Designing a nanobody against a DUF3892 domain-containing protein

Target, a DUF3892 domain-containing protein from Acidobacteriota: MNHALLIDCVSKDDRLNPYERIQRIGGPNIPDVPAPDASRLMAGLRRRALAVSERPRWSLPLGEAIQGMLDGEWTFYIYFGAHQEIVNVEVAQSPSGCLYLKTEIDRDTPDELLFLPECR

Starting nanobody (VHH): QVQLQESGGGLVQAGGSLRLSCAASGGTFILIVMAWFRQAPGKAREFAAGIDYPGVIIDYEDSVKGRFTISRDNAKNTMYLQMNSLKPEDTAVYYCAAVGPGSRVRISNSKSYNYWGKGTQVTVSS

The predicted pose of the binder on its target:
Amino acid sequence: MNHALLIDCVSKDDRLNPYERIQRIGGPNIPDVPAPDASRLMAGLRRRALAVSERPRWSLPLGEAIQGMLDGEWTFYIYFGAHQEIVNVEVAQSPSGCLYLKTEIDRDTPDELLFLPECR
Amino acid sequence: QVQLQESGGGLVQAGGSLRLSCAASGGTFILIVMAWFRQAPGKAREFAAGIDYPGVIIDYEDSVKGRFTISRDNAKNTMYLQMNSLKPEDTAVYYCAAVGPGSRVRISNSKSYNYWGKGTQVTVSS
């Protein structure tokens, strides 16, 4: 059973290319479910990776988030408050061939994700 | 095939409390949103409360806000509705509803939900 995770924030850089501006995504932990771990490498460097389940939130680099979706480890959704609606997130390919995330209500660029608050 | 089973309904005096449970079984995917709907005799079925999988997106119909509390226990695959300060107008059959990932969901819209329980009767006497 893969988990469906709510994205409620993103981390963006200064680049002009909207397909590549999002660097990380984040959201709330699910009670009684281990938070997604961004990397087994990070877990190896930090013994306290076990404390991830004690944290109020998860955070993933975009590449790890996409890879997990492709591997069937998780899916993502957002809350579109203007219509009180839950909307799915999908993997898409930019004109340059890079993979990125968008919502099912975005025509092309990930506008609804770009609108989310910065992760704290 | 996902199956939903409600329990906890019954007869209670006005001002009393009941706790409804909805146990889900049989699915191979998570239920991204679960909700309670209710239908009073002679009326259309209406939304009461809904909750997403992390328990962060929570919505209530105005007439129950402050009196009802929805929660879920994902380890037990069970949703709850704590109903306090019950009124005769809360008398209804209460239905559990749920939907898996991949669908767009308007939380208060019954058409968003793919799985339904058979309902449990709540009767509030004056």
């Amino acid at each position: 059973m893969n988990h469906a995770l709510l994205i409620d924030c993103v981390s963006k850089d200064d680049r002009l290319n909207p397909y590549e501006r999002i660097q990380r995504i984040g959201g709330p932990n699910i009670p009684d479910v281990p938070a997604p771990d961004a990397s087994r490498l990070m877990a190896g460097l930090r013994r306290r990776a076990l404390a991830v389940s004690e944290r109020p939130r998860w955070s993933l680099p975009l590449g790890e988030a996409i890879q997990g979706m492709l591997d069937g480890e998780w899916t993502f959704y957002i809350y579109f408050g203007a219509h009180q609606e839950i909307v799915n997130v999908e993997v898409a390919q930019s004109p340059s061939g890079c993979l990125y995330l968008k919502t099912e209500i975005d025509r092309d660029t990930p506008d609804e994700l770009l609108f989310l608050p910065e992760c704290r | 095939q996902v199956q939903l089973q409600e329990s906890g309904g019954g007869l209670v005096q006005a001002g009393g409390s009941l706790r409804l449970s909805c146990a889900a079984s049989g699915g191979t995917f998570i239920l991204i949103v679960m909700a309670w709907f209710r239908q009073a005799p002679g009326k259309a079925r209406e939304f009461a409360a809904g909750i997403d999988y992390p328990g962060v997106i929570i919505d209530y119909e105005d007439s129950v806000k402050g009196r009802f509390t929805i929660s879920r226990d994902n380890a037990k695959n069970t949703m709850y509705l704590q109903m306090n300060s019950l009124k005769p107008e809360d008398t209804a059959v209460y239905y559990c509803a749920a939907v898996g990932p991949g669908s767009r969901v308007r939380i208060s819209n019954s058409k968003s939900y793919n799985y339904w329980g058979k309902g449990t009767q709540v009767t509030v006497s004056s």

The site lay mostly on the target's strands and neighbouring loops. In the starting model, CDR1 residues I30 and I32 rested on target A4, with I32 also meeting Y77. CDR2 covered target L6, P28, I30 and Y79, and its D52 hydrogen-bonded to target Y77. CDR3 ran along the strand carrying target E85, I86 and N88, where binder R104 formed a salt bridge and V105 and G102 supplied backbone hydrogen bonds.

All structures and binding outcomes here were computed, with nothing measured experimentally. Numbering is sequential along each chain and follows no antibody scheme. Each design was made from, and compared with, the best one so far, called the reference.

1. Y53F/I57V made predicted binding weaker. In CDR2, F53 kept the tyrosine's contact with target I30 and added target V33. The shorter V57 still met target Y79 and picked up H83, but no longer reached L6. Losing that hydrophobic contact was a plausible cost, although it could not be separated from the removal of the hydroxyl at binder position 53.

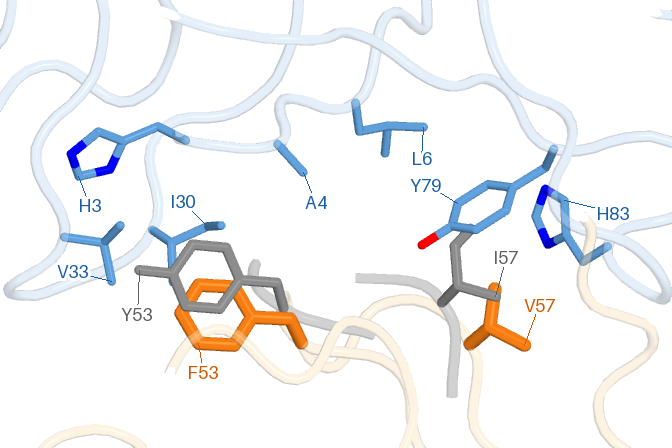
Y53F/I57V near target L6, I30, V33, Y79 and H83, with old side chains in gray, new ones in orange and target residues in blue. These views use one predicted model apiece and draw its polar contacts as dashes; the discussion ignores those that don't recur across predictions.

2. With I30M/I57W, predicted binding was weaker. The flexible M30 in CDR1 extended from target A4 to N2 and H3. W57 stayed on target Y79 but exchanged L6 for Q84, and binder D52 lost its hydrogen bond to target Y77. The bulky indole may have disturbed how CDR2 sat, outweighing the methionine's wider reach.

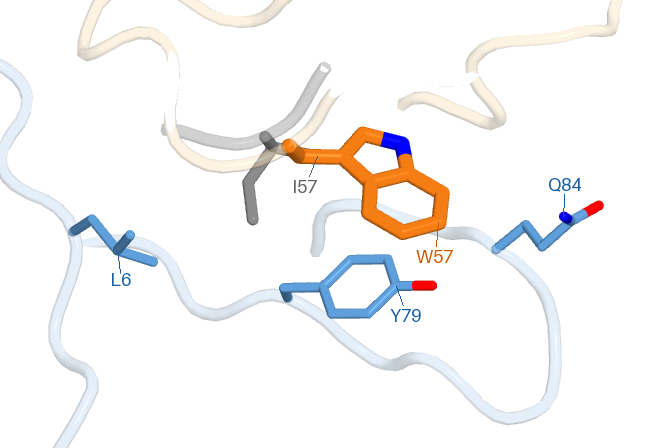
I57W with target L6, Y79 and Q84.

3. R104Y/I107M gave far weaker predicted binding. Binder R104 had formed a salt bridge with target E85 and leaned on E104, whereas binder I107 had only grazed target Y79, Q84 and I86. The variant could not be placed reliably, so its contacts were unknown. Removing a positive charge beside acidic target residues was a likely contributor.

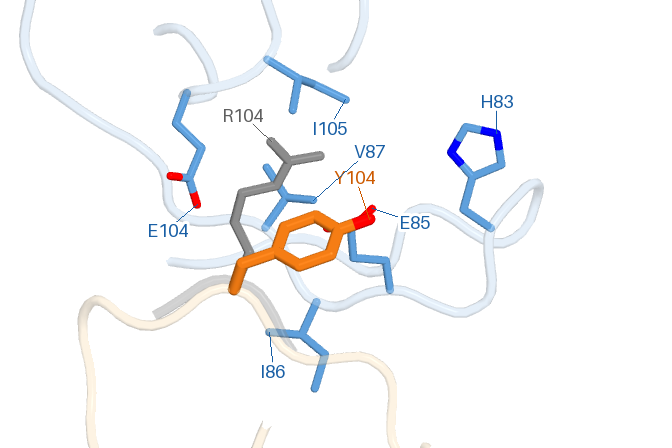
R104Y laid onto the earlier design's pose, with target E85, V87, E104 and I105.

4. Predicted binding fell sharply with I57N/G102Y. Binder I57 had lain against target L6 and Y79, and the backbone of G102 had bonded to target N88. No trustworthy pose emerged afterwards. Polar asparagine is a poor substitute on a hydrophobic patch, and tyrosine needs more room and allows fewer backbone shapes than glycine, so either swap could have been responsible.

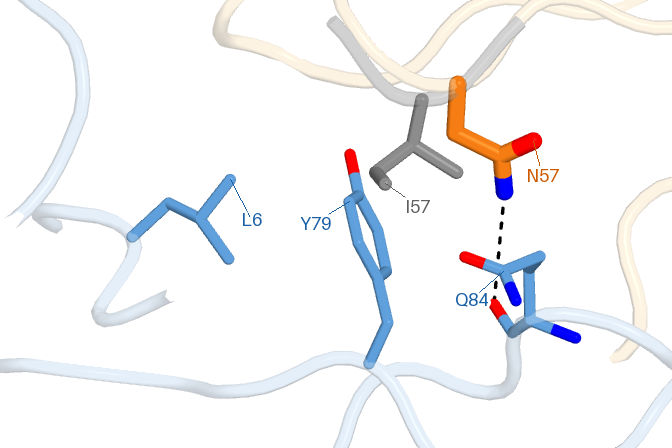
I57N beside target L6, Y79 and Q84.

5. G102A/R106D left predicted binding far weaker. In the reference, binder G102 bonded to target N88, while R106 lightly brushed target H83, Q84 and E85. The new complex was too uncertain to read. Aspartate would have put a negative charge near target E85, making repulsion a reasonable guess, though the alanine might also have altered the loop.

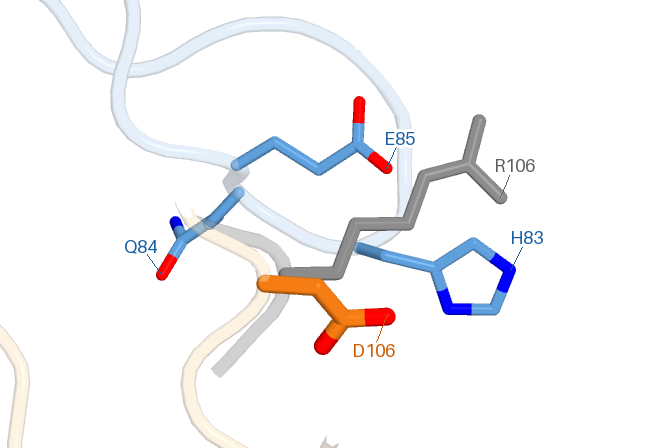
R106D with target H83, Q84 and E85.

6. For S103Q/V105F, predicted binding was far weaker. Binder Q103, like the serine, only skimmed target I86 and N88. F105 preserved the backbone pairing with target I86 and added packing against it, as did binder I107. Framework D73 also ceased to sit close to the like-charged target D32. These changes looked harmless or helpful and did not explain the loss.

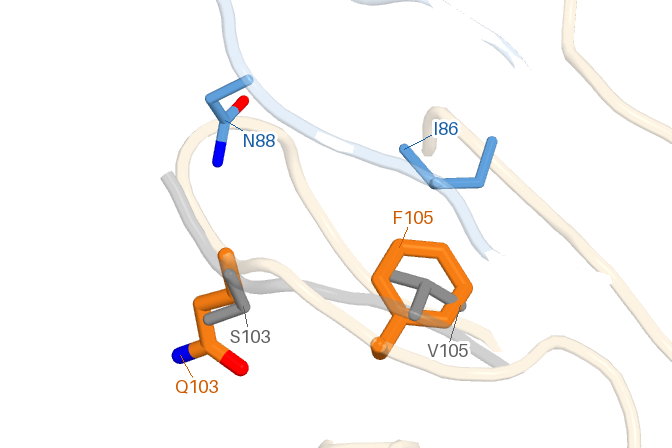
V105F and S103Q alongside target I86 and N88.

7. D52Y/R104H weakened predicted binding greatly. The swaps replaced the binder side chains that had hydrogen-bonded to target Y77 and formed the salt bridge with E85, and no dependable pose remained. Histidine is shorter than arginine and mostly uncharged at neutral pH, so it probably suited the acidic patch less well. Tyrosine at 52 may also have crowded CDR2.

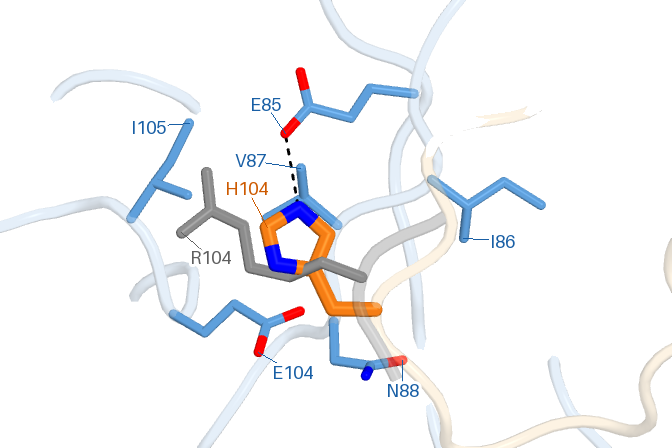
R104H with target E85, I86, E104 and I105.

8. Far weaker predicted binding followed I32F/R104V. Binder I32 had fitted against target A4 and Y77, and R104 had reached target E85 and E104. The variant's placement was unresolved. Valine offered neither arginine's length nor its charge, and a rigid phenyl ring may have fitted poorly where the isoleucine had been.

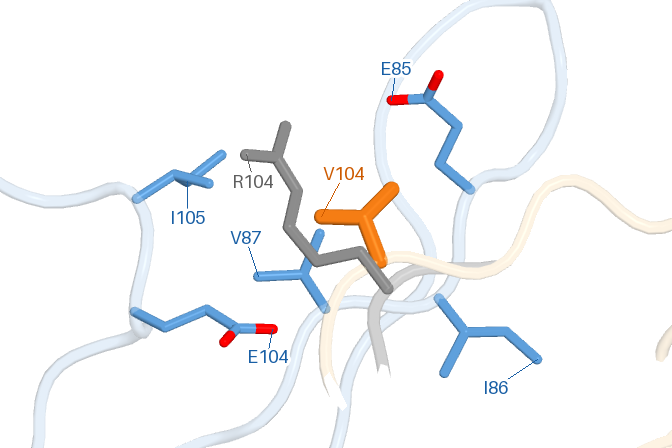
R104V near target E85, V87, E104 and I105.

9. D52Y/Y53I produced a large drop in predicted binding. Before the swaps, binder D52 bonded to target Y77 and Y53 rested on target I30; afterwards there was no reliable arrangement to inspect. Both designs containing D52Y had now fared badly, suggesting that a small polar residue suited this position, although neither tested it alone.

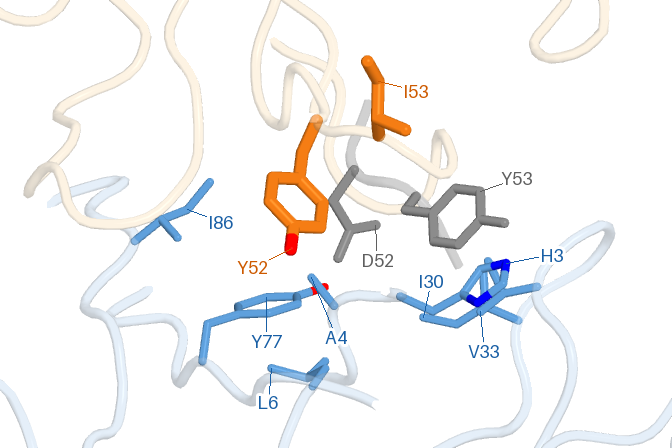
D52Y/Y53I with target A4, L6, I30 and Y77.

10. F29Y/S103T left predicted binding essentially unchanged. Binder F29 had scarcely reached target M1, and Y29 found no consistent partner. T103 kept the serine's marginal contact with target I86 and N88, while binder I107 settled onto target I86. Conservative swaps at the fringe apparently mattered little, and the starting sequence remained the reference.

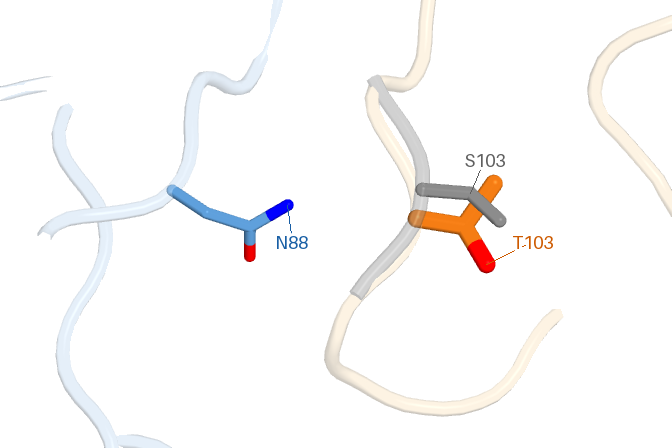
S103T beside target N88.

11. P54Q/V56I made predicted binding stronger. Binder P54 had simply rested on target P28 and I30. Q54 hydrogen-bonded to the backbone of target A4 and used its own backbone to bond with target N29 and Y77. I56 kept the valine's contacts with target L6 and P28. Elsewhere, binder I30, V33 and D52 gained packing on target N2, I86 and Y77, respectively, while binder Y53 left target I30 and D73 was no longer near target D32. Glutamine brings a polar side chain and the backbone NH that proline lacks, which plausibly helped, though I56 may have contributed. Both swaps were carried forward.

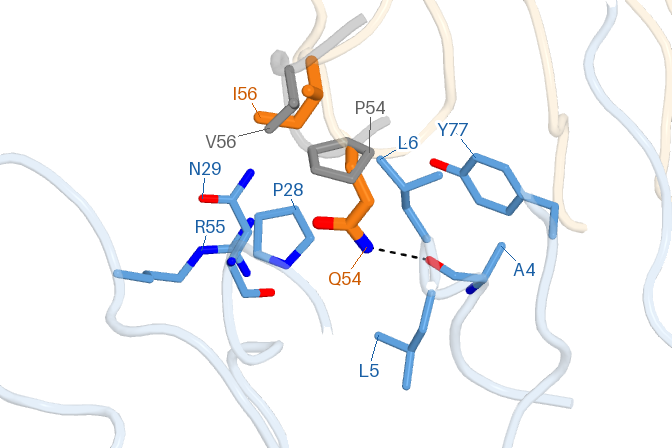
P54Q/V56I with target A4, L6, P28, N29 and Y77.

12. Against the new reference, I32F/S103T had weaker predicted binding. Binder I32 had touched target Y77, but F32 held no stable contact, and binder Q54 lost its backbone bond to Y77. T103 gained a backbone bond to target N88. Binder L31 met target H3, while binder Y53 and I30 let go of H3 and N2. Since S103T had been tolerated in design 10, the phenylalanine was the likelier cause.

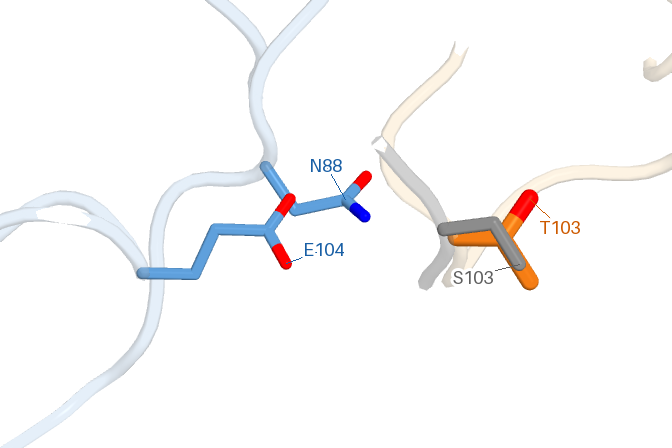
S103T with target N88 and E104.

13. I56N/R104I reduced predicted binding. Binder N56 retained target P28 and hydrogen-bonded to N29, but gave up L6. Binder I104 lay against target E85, V87 and I105 without a salt bridge. The bond from binder Q54 also moved from the backbone of target A4 to that of L6. Nonpolar packing may have been a poor trade for charge pairing, though the CDR2 changes clouded that reading.

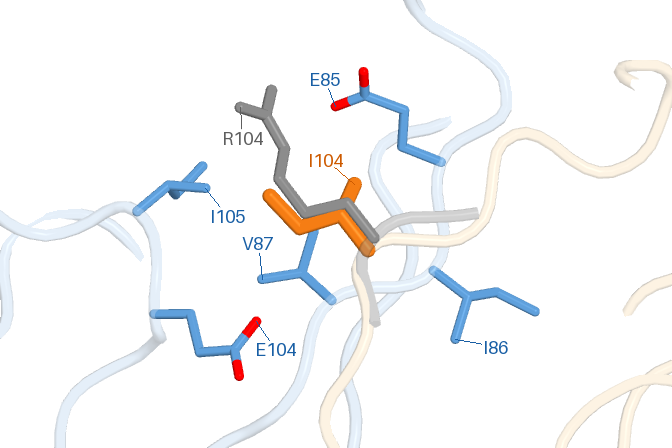
R104I among target E85, V87, E104 and I105.

14. With G102S/S103K, predicted binding was stronger. Both CDR3 positions had made only glancing contacts in the reference. S102 now paired backbone to backbone with target N88, and K103 lay across target E104 and I105. Binder R104 released those residues and packed against target E85, keeping its salt bridge, and binder R106 joined it there. The loop seemed better aligned with the target strand, with lysine's long, positively charged side chain suiting a partly acidic, partly hydrophobic surface. Neither swap was isolated, and both entered the reference.

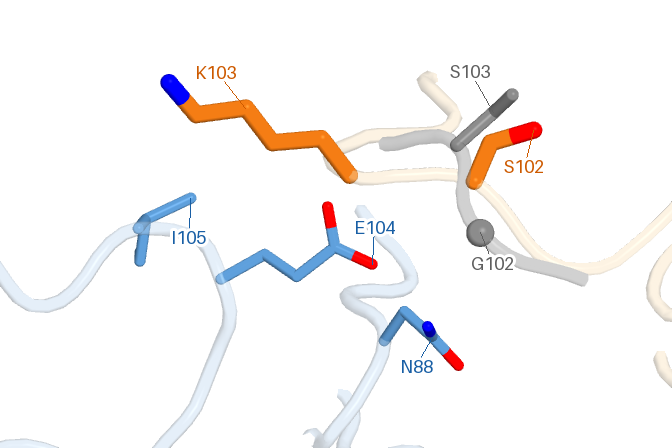
S103K and G102S with target N88, E104 and I105, the old binder laid onto the new pose.

15. K103W/R104W resulted in far weaker predicted binding. Binder W103 still covered target E104 and I105 and added a backbone bond with N88. W104 touched target E85, V87 and I105, but a hydrogen bond replaced the salt bridge. Binder Q54 gained a backbone bond to target R55, and binder V33 lost target I86. Contact remained extensive, so the likely problem was exchanging positive charges for bulky neutral rings beside the target's glutamates.

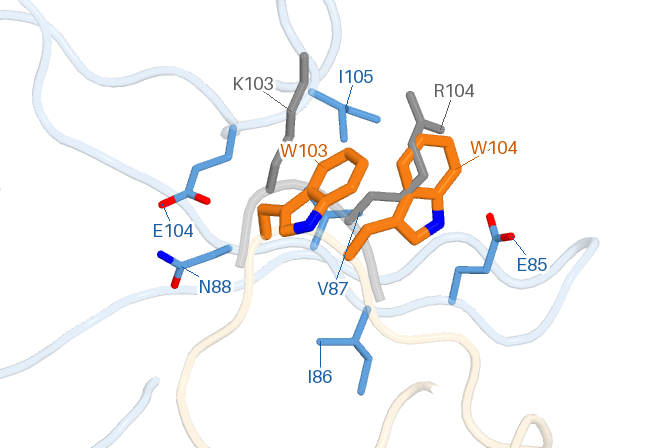
K103W/R104W with target E85, V87, N88, E104 and I105.

16. Predicted binding declined with Y53S/S102R. Binder Y53 had covered target H3, A4 and Y77; S53 lost H3 but bonded to the A4 backbone, while binder Q54 switched its bond from target A4 to L6. R102 only brushed target N88, losing the serine's backbone pairing. Extra positive charge in CDR3 did not ensure a gain, perhaps because this position needed a compact residue.

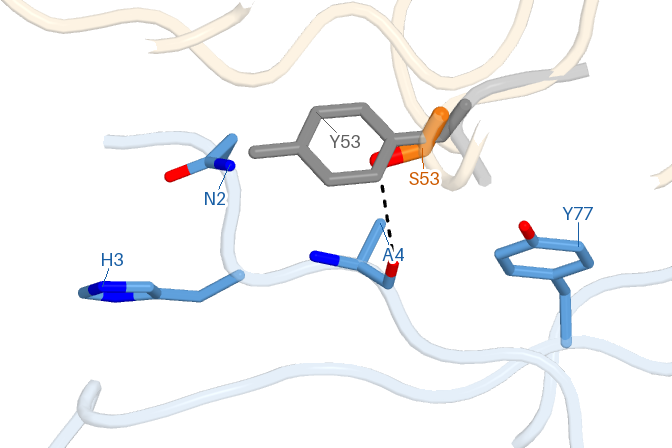
Y53S beside target N2, H3, A4 and Y77.

17. I57P/R104Q gave weaker predicted binding. Binder P57 abandoned target L6 and Y79. Nearby, binder Y53 and Q54 lost contacts with target Y77 and I56 left target P28, although D52 and Y53 found hydrogen bonds to target Y79 and H3. Q104 touched target V87 and I105 and bonded to E85 without charge pairing. Proline may have distorted CDR2 while glutamine loosened the hold of CDR3.

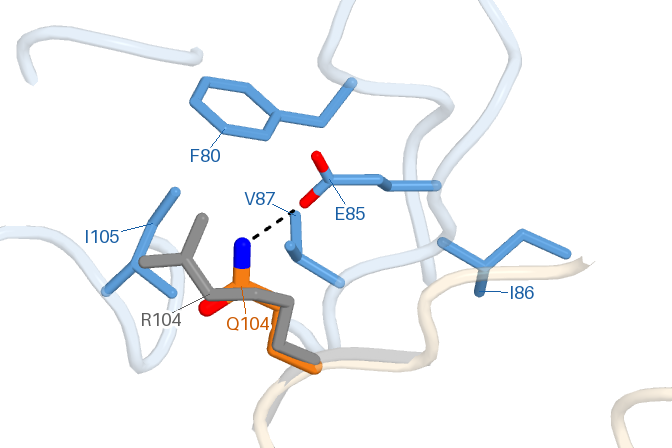
R104Q with target E85, V87 and I105.

18. After I30N/I56R, predicted binding was far weaker. Binder N30 spread from target H3 to N2 and A4 and hydrogen-bonded to T75. R56 kept target P28 but exchanged V52 for Y79. The nanobody shifted, and despite some new contacts elsewhere, binder I32 and D52 lost their packing on target Y77 and binder V33 came off target I86. The gains probably did not repay those losses.

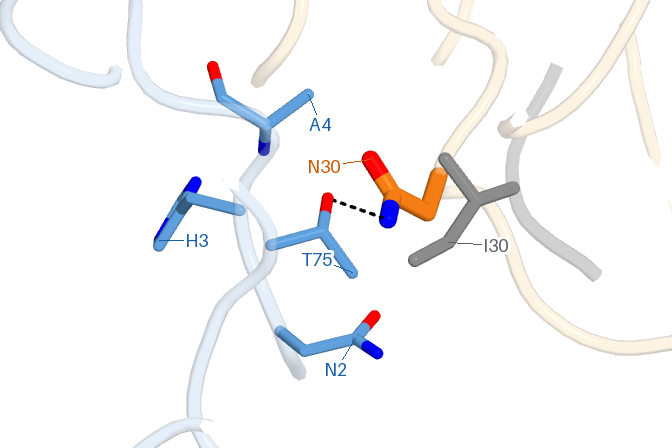
I30N near target N2, H3, A4 and T75.

The best overall was design 14, carrying P54Q/V56I/G102S/S103K. Its predicted binding was far stronger than the starting nanobody's, and its interface was modelled with confidence.

Final nanobody: QVQLQESGGGLVQAGGSLRLSCAASGGTFILIVMAWFRQAPGKAREFAAGIDYQGIIIDYEDSVKGRFTISRDNAKNTMYLQMNSLKPEDTAVYYCAAVGPSKRVRISNSKSYNYWGKGTQVTVSS

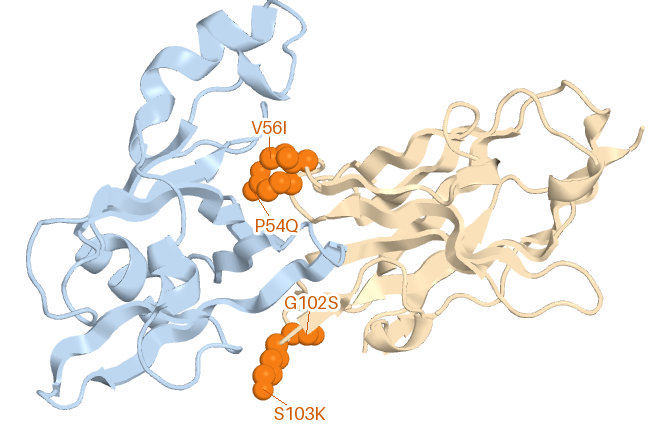
The whole final complex, with the target in pale blue, the binder in pale orange and side chains that differ from the start as orange spheres.

Because swaps came in pairs, the preferences of single positions remained inferences. In CDR3, the predictions favored backbone pairing along the target strand, with binder S102, V105 and I107 bonding to target N88, I86 and Q84. They also favored a compact serine at 102 followed by long, positive side chains: K103 over target E104 and I105, and R104 and R106 forming salt bridges with target E85. Every design that replaced R104 had weaker predicted binding.

In CDR1 and CDR2, the predictions favored a close fit around target Y77, provided by aliphatic I32, small polar D52, aromatic Y53 and hydrogen-bonding Q54. Branched hydrophobic residues completed the surface, with binder V33 on target I86, I56 on target P28 and V52, and I57 on target L6 and Y79. They disfavored aromatic replacements at binder positions 32, 52 and 104, polar or charged residues at 56, departures from isoleucine at 57, and removal of the positive charge facing the target's glutamates.